Substitutions in a nanobody directed at a bacterial N-acetyltransferase domain

The surface covered by this nanobody spans several strands of a bacterial N-acetyltransferase domain-containing protein, together with neighboring helices and loops. It presents aromatic and aliphatic side chains, exposed backbone, and charges of both signs. All structures and binding effects described here are computed predictions rather than measurements.

The target sequence is: MSNTVVLRTAVAGDAAPLAATIAAAFEQYRGRLIPESGAFRETAEAISRELADGTDAIIAEQNGETLGCVMIKAGQDDLYFGRLAVVPSARGRGIARRLVEAVEAEAARRELTAVRLSVRLVLTENQRLFTALGYVETSREAHPGFDHPTSINMRKSLPPNRVPGSHRLNHGAQQL

The starting nanobody sequence is: EVQLVESGGGLVQAGGSLRLSCVASGIDSLSDYVAWYRQPPGNERDWVATIEGGSTDYADSVKGRFTVSRDNAKNTLYLQMNSLEPEDTATYYCWDDFYEIWGQGTLVTVSS

Backbone model:
């Protein structure tokens, strides 16, 4: 039997397994994230709209089962990810780390210079994961309705893709 | 940098109208779930209006007076505010639920 977890880019037909994965993974946070996370609003219908409208996702799967996912959106010069999810039965296997590394590889493939995320202050384990992966805090923010910080924005700069001559300022990756 | 910048606030007489804008930069598109909030002076931020997908929803205090809309080509969220009351005085913020960010706000002052 294979223990191999395979990562792939989601397609439109994955909306339902993505929704189920996010719901299962985020259930542990119900009542702990105040205000409630937008992840609880990621129904199959919502995800289907998002995939059709420029949001991408990466799926981790094993033997045809979805074990984890992450959703990504492009920014001007970076890639933002959210809804990082690993189902309870698959935790402790390094799947979250592999998903973040896949986001970084995708950003590099798109010739973007950084990866960004937001993480809740109360989720100290998640903050330690991102710090261990080389992410640094850039700012703190309060959710609407709060007078104190509730989340931390984090960023990791990616090494430049140094092909001889390709990163001169007059190349397309450097044009606006 | 993903940024949201609100504009269109100002001083207006009760019964008047304003249109607020929120322009996103550093991203390809605003997310599926976007919202307006406001913070009255000395009070906590209150939810005002949401767009989720093609659906809109409003706080009871603004229903029938405010209209939220978006222009995806311009990466812009709007709030049309009619029949303004002094109780609408607040700093107004837009919110993107996926990025979990808002801007620095735009002040609306409604005088009686």
């Amino acid at each position: 039997m294979s223990n191999t977890v395979v990562l792939r880019t989601a397609v439109a037909g994955d909306a339902a397994p993505l929704a189920a994965t996010i719901a299962a993974a985020f259930e542990q946070y119900r009542g702990r994230l105040i205000p409630e996370s937008g992840a609880f609003r990621e129904t199959a219908e919502a995800i289907s709209r998002e995939l059709a409208d420029g949001t991408d996702a990466i799926i981790a799967e094993q033997n045809g089962e979805t074990l984890g996912c992450v959703m990504i959106k492009a920014g001007q010069d970076d890639l933002y990810f959210g809804r990082l999810a690993v189902v309870p039965s698959a935790r402790g296997r390094g799947i979250a780390r592999r998903l973040v590394e896949a986001v970084e590889a995708e950003a590099a493939r798109r010739e973007l210079t950084a990866v960004r995320l937001s993480v809740r202050l109360v989720l100290t384990e998640n903050q330690r994961l991102f710090t261990a992966l080389g992410y640094v805090e850039t700012s703190r923010e309060a959710h609407p309705g709060f007078d104190h910080p509730t989340s931390i924005n984090m960023r990791k700069s990616l090494p430049p893709n140094r092909v001889p001559g390709s990163h001169r300022l007059n190349h397309g990756a450097q044009q606006l | 940098e993903v940024q949201l910048v609100e504009s269109g606030g100002g001083l207006v007489q009760a019964g008047g109208s304003l249109r607020l804008s929120c322009v996103a930069s550093g991203i390809d598109s605003l997310s599926d779930y976007v919202a307006w909030y406001r913070q009255p002076p000395g009070n906590e931020r209150d939810w005002v209006a949401t767009i989720e997908g093609g659906s809109t929803d409003y706080a009871d205090s603004v229903k029938g007076r405010f209209t939220v809309s978006r222009d995806n080509a311009k990466n812009t969220l709007y709030l049309q505010m009619n029949s303004l009351e002094p109780e609408d005085t607040a700093t107004y913020y837009c919110w993107d639920d996926f990025y979990e960010i808002w801007g620095q706000g735009t002040l609306v002052t409604v005088s009686s």

Residues are numbered sequentially along each chain, not by an antibody scheme. At the start, the binder's CDR1 loop lies against the target segment from Lys73 to Gln76 and reaches Arg41, Arg49 and Glu50. Its CDR3 loop crosses the target's strands near Tyr80 and extends to His143 and Pro144.

Round 1 makes the substitution G26R in CDR1, where the glycine forms a backbone-to-backbone hydrogen bond with target Gln76. The variant is a better predicted binder and becomes the best design so far. Arg26 keeps that bond, rests against Gln76 and forms a salt bridge with target Asp77. Binder Glu1 and Val2 also settle against target Arg116 and Tyr80, respectively, although CDR3 loses contacts with Arg83 and Arg120. The gain may come from the added contacts, or simply from replacing a flexible glycine with a residue that steadies the backbone.

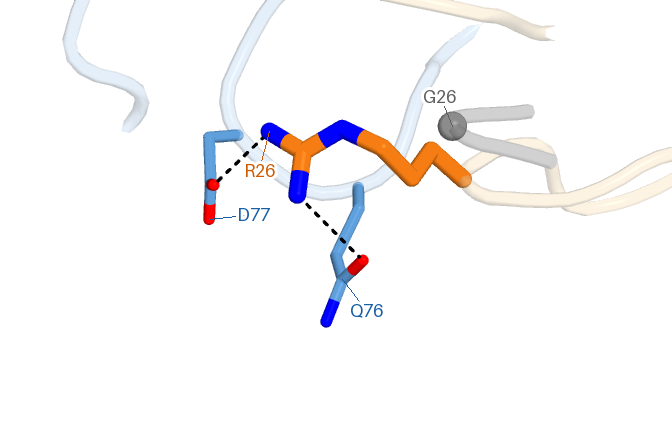
G26R is shown with target Gln76 and Asp77, with the old side chain in gray, the new one in orange and target residues in blue. Each close-up shows one of several predicted models, with close polar atoms joined by dashes; the text counts only contacts that most of the models share.

Round 2 tests I27L+F98A. Binder Ile27 only grazes the target from Ala74 to Gln76, while Phe98 in CDR3 lies against Met71, Ile72, Lys73, Tyr80, Phe81 and Gly82. The variant is a far poorer predicted binder and is discarded. The model cannot place it on the target with confidence. Removing a well-surrounded aromatic ring is a plausible cause, but the effects of the two substitutions cannot be separated here.

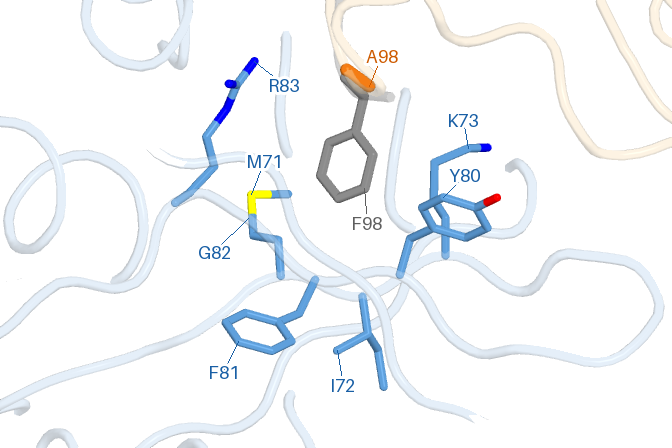
F98A is laid onto the earlier design's pose, with target residues including Met71, Lys73 and Tyr80.

In round 3, D97S replaces a CDR3 aspartate that forms salt bridges with target Arg41 and Arg83. The substitution is predicted to impair binding, so Asp97 stays. Ser97 makes a backbone hydrogen bond with Arg83, and contacts shift elsewhere, with binder Trp95 losing its hold on target His143. A neutral hydroxyl probably cannot stand in for a carboxylate beside these positive charges.

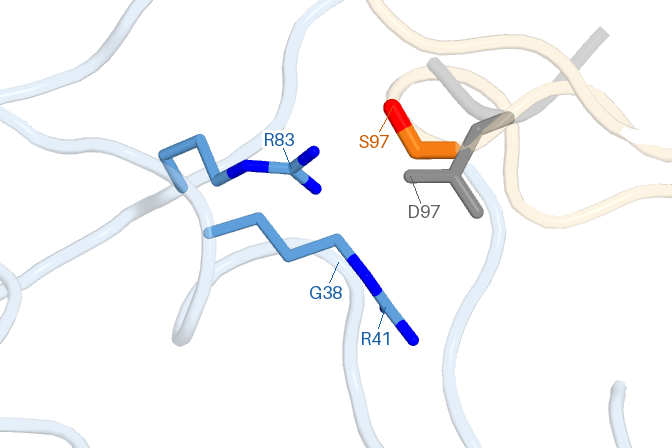
D97S is shown with target Gly38, Arg41 and Arg83.

Round 4 applies D32S to CDR1, where the aspartate pairs with target Arg49 and touches Glu50. This variant comes out behind in the prediction and is set aside. Ser32 hydrogen-bonds to Glu50, but the salt bridge is gone. The attraction to Arg49 appears to outweigh any cost of holding an acid near Glu50.

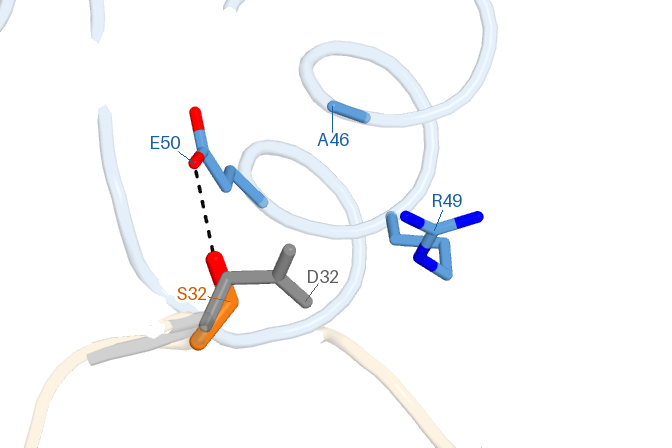
D32S is shown with target Ala46, Arg49 and Glu50.

Round 5 tries R26K, replacing the binder arginine that contacts target Gln76 and Asp77. Predicted binding is essentially unchanged, and Arg26 is retained. Lysine preserves only the backbone hydrogen bond with Gln76, which suggests that the salt bridge to Asp77 contributes little.

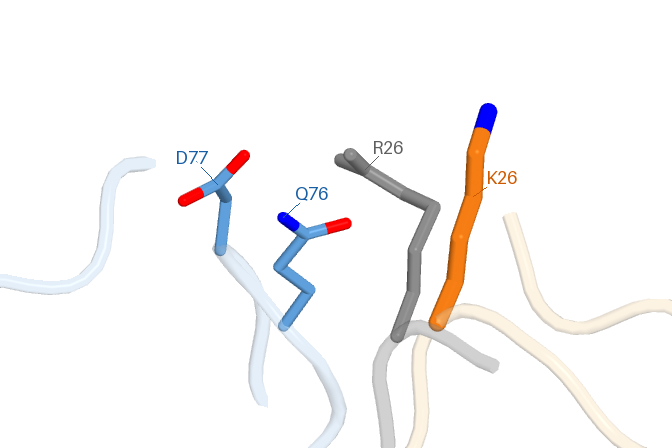
R26K is shown beside target Gln76 and Asp77.

In round 6, F98W changes the binder ring that rests on the target's strands, from Met71 to Lys73 and from Tyr80 to Gly82. The substitution is predicted to stabilize the complex and joins G26R in the best design so far. Trp98 covers the same patch apart from Ile72. In CDR1, Ile27 now meets target Tyr80 and Asp28 forms a backbone hydrogen bond with target Ala74, while CDR3 gives up links to Arg83 and Ala74. The broader indole ring may fill the site more fully and help seat CDR1.

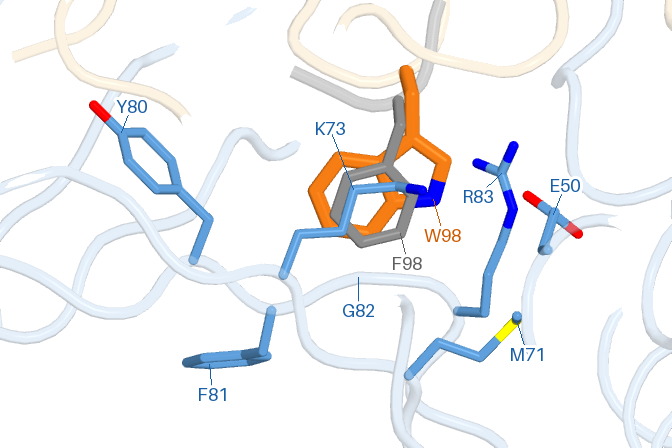
F98W is shown among target residues including Met71, Lys73, Tyr80, Phe81 and Gly82.

Round 7 introduces L30M+S31G in CDR1. Leu30 has no persistent contact with the target, and Ser31 only brushes Lys73. The pair comes out ahead in the prediction, and both substitutions are carried forward. Met30 and Gly31 make only marginal contact with target Lys73, so the contacts do not explain the gain. An effect on loop shape is possible, but neither substitution can be credited alone.

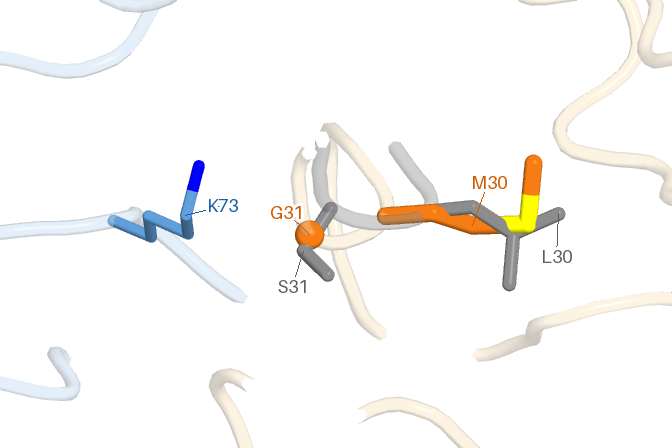
L30M+S31G is shown with target Lys73.

Round 8 tests E52D+W98D. Glu52 in CDR2 forms a salt bridge with target Arg41, and binder Trp98 covers the patch around Met71 and Tyr80. By the model, this variant is much less likely to bind, and it is dropped. The shorter Asp52 scarcely reaches Arg41. Asp98 pairs with target Lys73, but leaves most of the patch and sits near the like charge of Glu50. Lost nonpolar contact, repulsion and the broken salt bridge could all contribute.

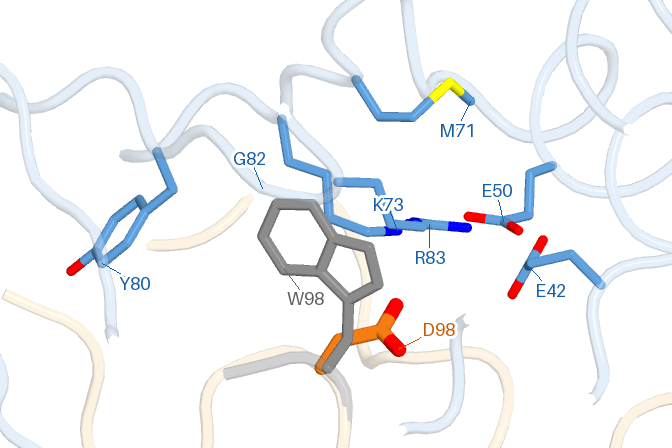
W98D is shown with target residues including Glu50, Met71, Lys73 and Tyr80.

In round 9, I27L is made alone, at a binder residue that now touches target Gly75 and Tyr80. The result is a poorer predicted binder, so Ile27 remains. Leucine still meets Tyr80 but loses Gly75, and the binder's N-terminus loses packing against Arg116 and a hydrogen bond with Tyr80. Since the two side chains are isomers, shape is the likely cause: isoleucine branches at the beta carbon, next to the backbone, and leucine one carbon farther out.

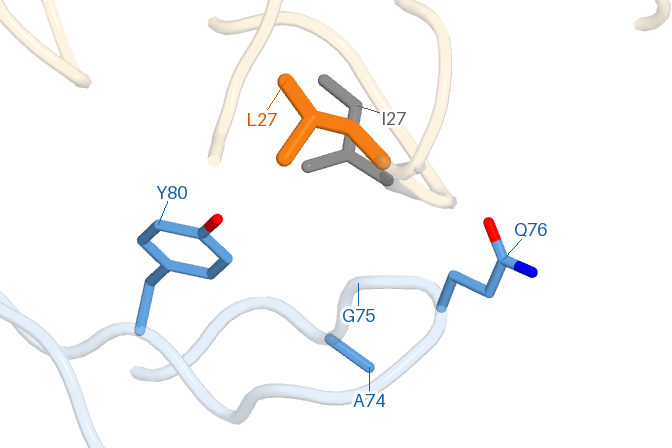
I27L is shown with target Ala74, Gly75, Gln76 and Tyr80.

Round 10 makes E100R in CDR3. In the best design so far, the glutamate hydrogen-bonds to target Ser118, His143 and Ser151 and forms a salt bridge with Arg120. The substitution is predicted to destabilize the complex greatly and is rejected. Arg100 still reaches Ser118 and His143, but brings a positive charge close to Arg120. Binder Tyr33, Glu52 and Asp97 also lose their contacts with target Arg41, suggesting that local repulsion disturbs the wider interface.

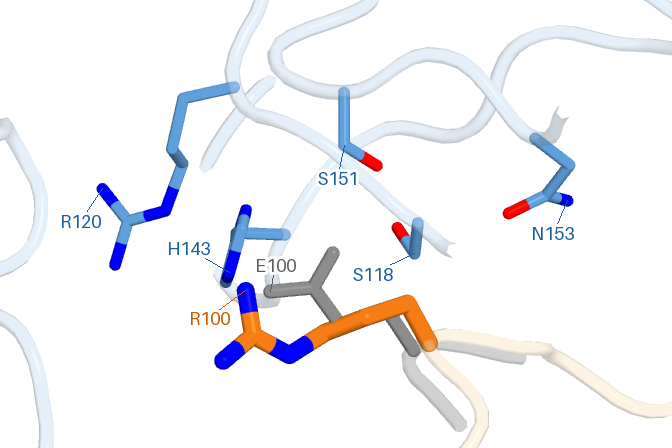
E100R is shown with target Ser118, Arg120, His143, Ser151 and Asn153.

Round 11 examines W98D by itself, replacing the binder ring that contacts target Met71, Lys73 and Tyr80 through Gly82. The variant comes out far behind in the prediction, and Trp98 stays. Asp98 forms salt bridges with target Lys73 and Arg83 but again lies near Glu50, while binder Asp97 loses its pairing with Arg41. This substitution thus suffices for a large predicted loss without E52D. New charge pairs apparently cannot replace the broad surface of an aromatic ring here.

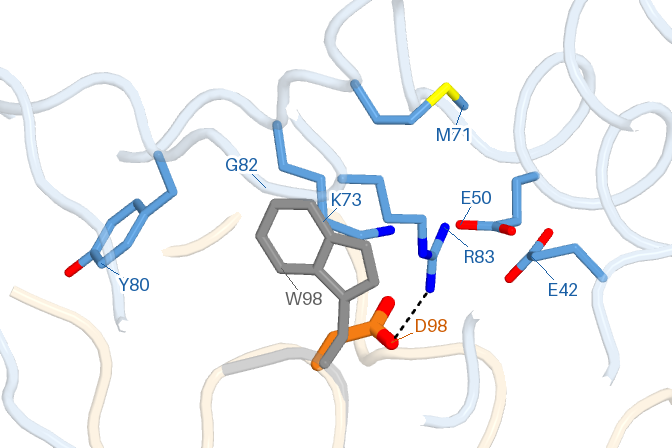
W98D is shown with target residues including Glu50, Lys73, Tyr80 and Arg83.

Round 12 combines S29I+Y99W. Binder Ser29 lies at the fringe of target Asp53, Thr55 and Lys73, and binder Tyr99 leans against Lys73 and Tyr80. The pair is predicted to impair binding severely and is not kept. No reliable arrangement of the complex emerges. Both substitutions add bulk near Lys73, so crowding is conceivable, though either or both could be responsible.

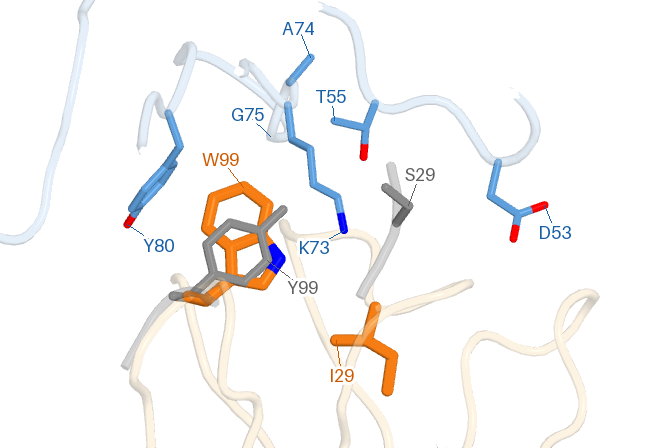
S29I+Y99W is shown with target residues including Asp53, Thr55, Lys73 and Tyr80.

In round 13, I27T replaces the binder isoleucine that lies against target Gly75 and Tyr80. The variant comes out about level in the prediction, and Ile27 is retained. Threonine exchanges those contacts for a hydrogen bond to the backbone of target Ala74, and binder Arg26 gains contact with Gln76. The new bond may compensate for lost packing, and threonine also shares the beta branch that leucine lacks.

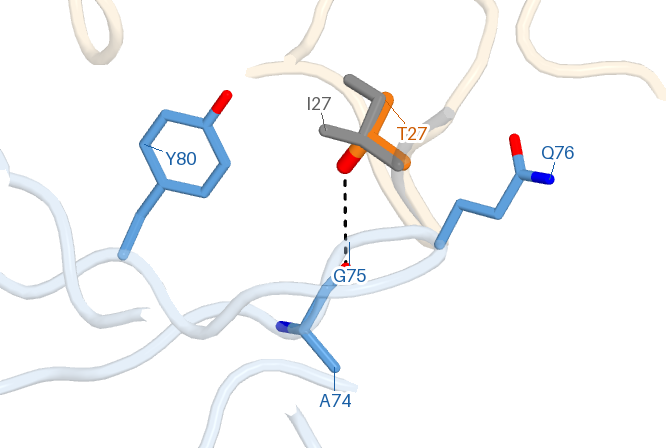
I27T is shown with target Ala74, Gly75, Gln76 and Tyr80.

Round 14 tests Y33I+D97S. Both binder residues engage target Arg41, Tyr33 by lying against it and Asp97 through a salt bridge. The variant is less likely to bind, by the model, and neither substitution is adopted. Ile33 maintains contact with Arg41, whereas Ser97 has no lasting partner. Loss of the salt bridge is a likely cause, in keeping with round 3, and the separate effect of Y33I is unknown.

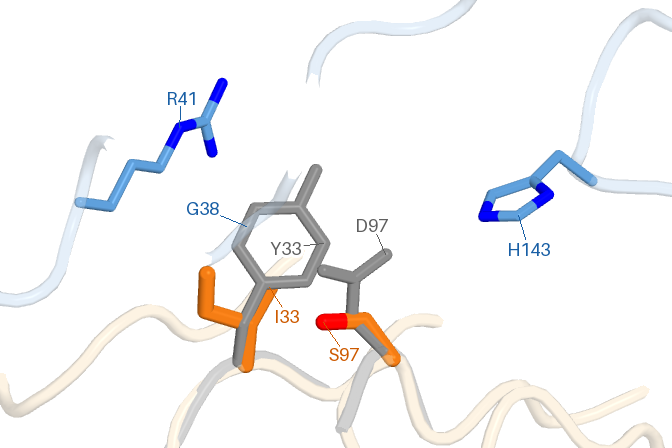
Y33I+D97S is shown with target Gly38, Arg41 and His143.

In round 15, W98F puts the original phenylalanine in place of the binder tryptophan, which touches target Met71, Lys73, Tyr80, Phe81 and Gly82. The change is predicted to destabilize the complex, so Trp98 is kept. In this background, Phe98 contacts only Lys73 and Gly82. Together with round 6, this supports the inference that the larger ring fits the patch better.

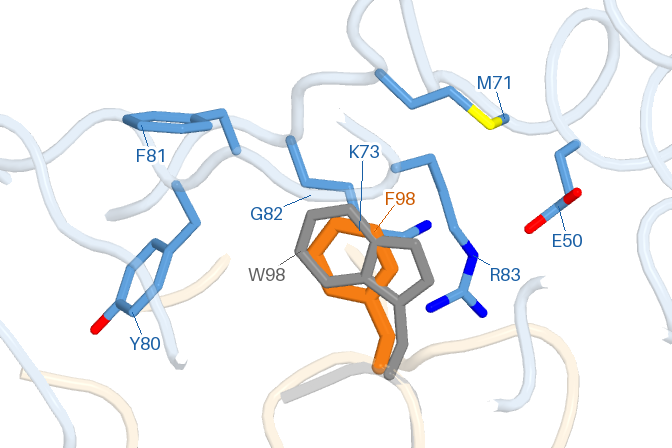
W98F is shown among target residues including Met71, Lys73, Tyr80 and Gly82.

Round 16 makes E52I+G53Y in CDR2, where Glu52 pairs with target Arg41 and Gly53 just skims Arg49. The variant is a poorer predicted binder and is set aside. Both new side chains rest against Arg41, and Tyr53 also touches target Ala46 and hydrogen-bonds to Glu42. However, the salt bridges from binder positions 52 and 32 disappear, and Trp98 trades contact with target Tyr80 and Phe81 for Arg83. The added contacts seem to be worth less than those they displace.

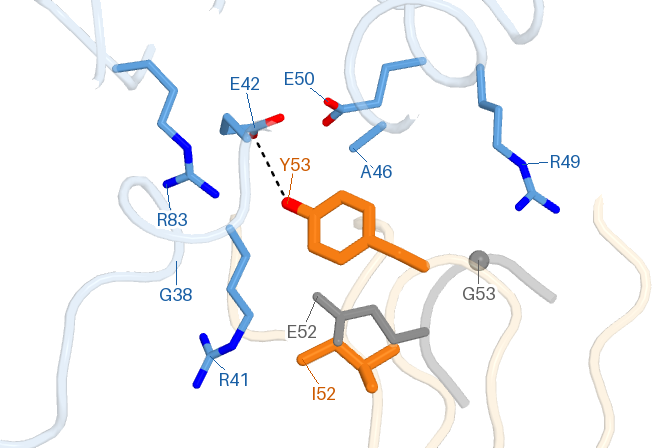
E52I+G53Y is shown with target residues including Arg41, Glu42, Ala46 and Arg49.

Round 17 applies Y99E to the CDR3 tyrosine that lies against target Lys73 and Tyr80. By the model, the variant is far less likely to bind, and Tyr99 stays. Its placement is too uncertain for new contacts to be assigned. Although glutamate could in principle pair with Lys73, the site probably depends on a ring lying against Tyr80 and the lysine's hydrocarbon stem.

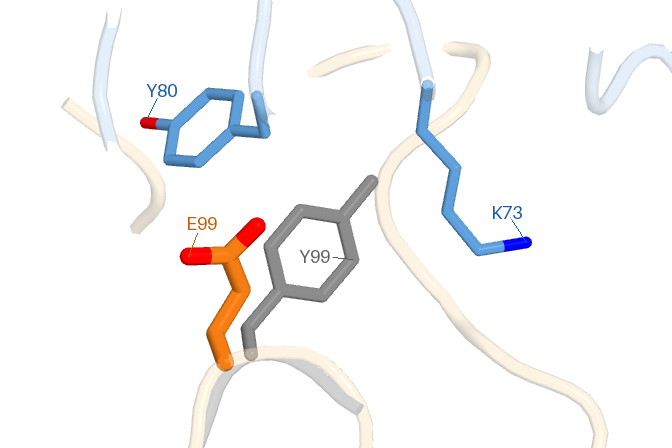
Y99E is laid onto the earlier design's pose, beside target Lys73 and Tyr80.

Round 18 tries R26T. In the best design so far, binder Arg26 holds target Gln76 through a backbone-to-backbone hydrogen bond. Predicted binding stays about the same, and Arg26 remains. Threonine makes the same bond. The similar results for arginine, lysine and threonine suggest that the benefit in round 1 owes more to replacing glycine than to adding positive charge.

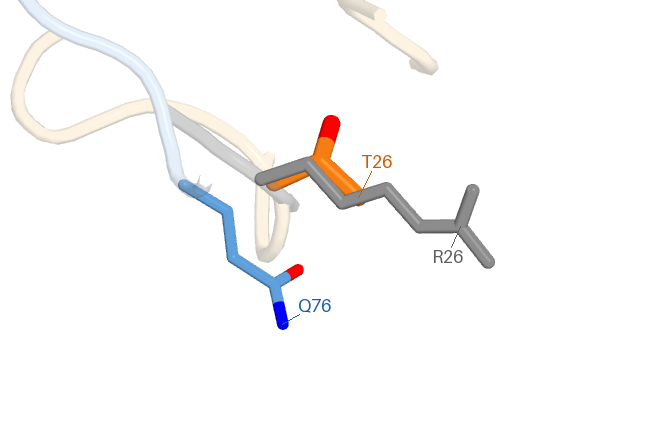
R26T is shown beside target Gln76.

The best design overall carries G26R+L30M+S31G+F98W. It is a far better predicted binder than the starting nanobody, and its interface is modelled with confidence.

Its sequence is: EVQLVESGGGLVQAGGSLRLSCVASRIDSMGDYVAWYRQPPGNERDWVATIEGGSTDYADSVKGRFTVSRDNAKNTLYLQMNSLEPEDTATYYCWDDWYEIWGQGTLVTVSS

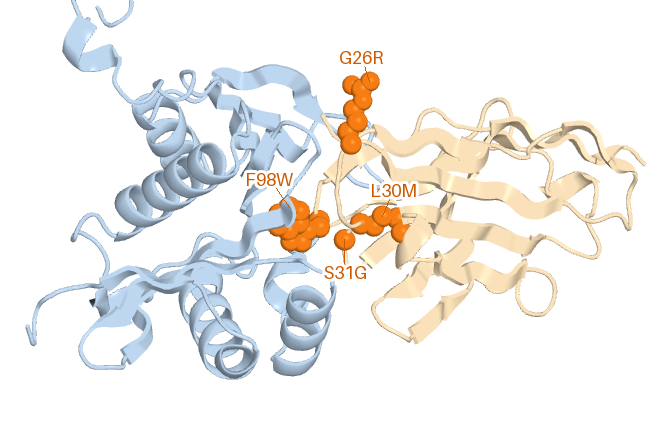
The whole final complex is shown with the target in pale blue, the binder in pale orange and the side chains that differ from the start as orange spheres.

Against this target, the predictions favor a CDR3 with an aromatic center flanked by acids. Binder position 98 prefers tryptophan over phenylalanine on the patch around target Met71, Lys73 and Tyr80, with tyrosine beside it at position 99. Acidic side chains match the target's arginines: binder Asp97 pairs with Arg41, Glu100 with Arg120 and, from CDR1, Asp32 with Arg49. Binder Glu52 and Tyr33 also engage Arg41, though neither is tested alone. Binder Tyr37, Trp95 and Trp102 cover the region around target Pro144, but their importance is untested.

Elsewhere in CDR1, the predictions favor arginine, lysine or threonine over glycine at position 26, a beta-branched residue at 27, and Met30 with Gly31 as a pair. They disfavor leucine at 27, serine in place of the aspartate at 32 or 97, and the bulkier combinations S29I+Y99W and E52I+G53Y. The single substitutions most to be avoided, by the model, are an acid in place of the ring at 98 or 99 and a positive charge at 100, next to target Arg120.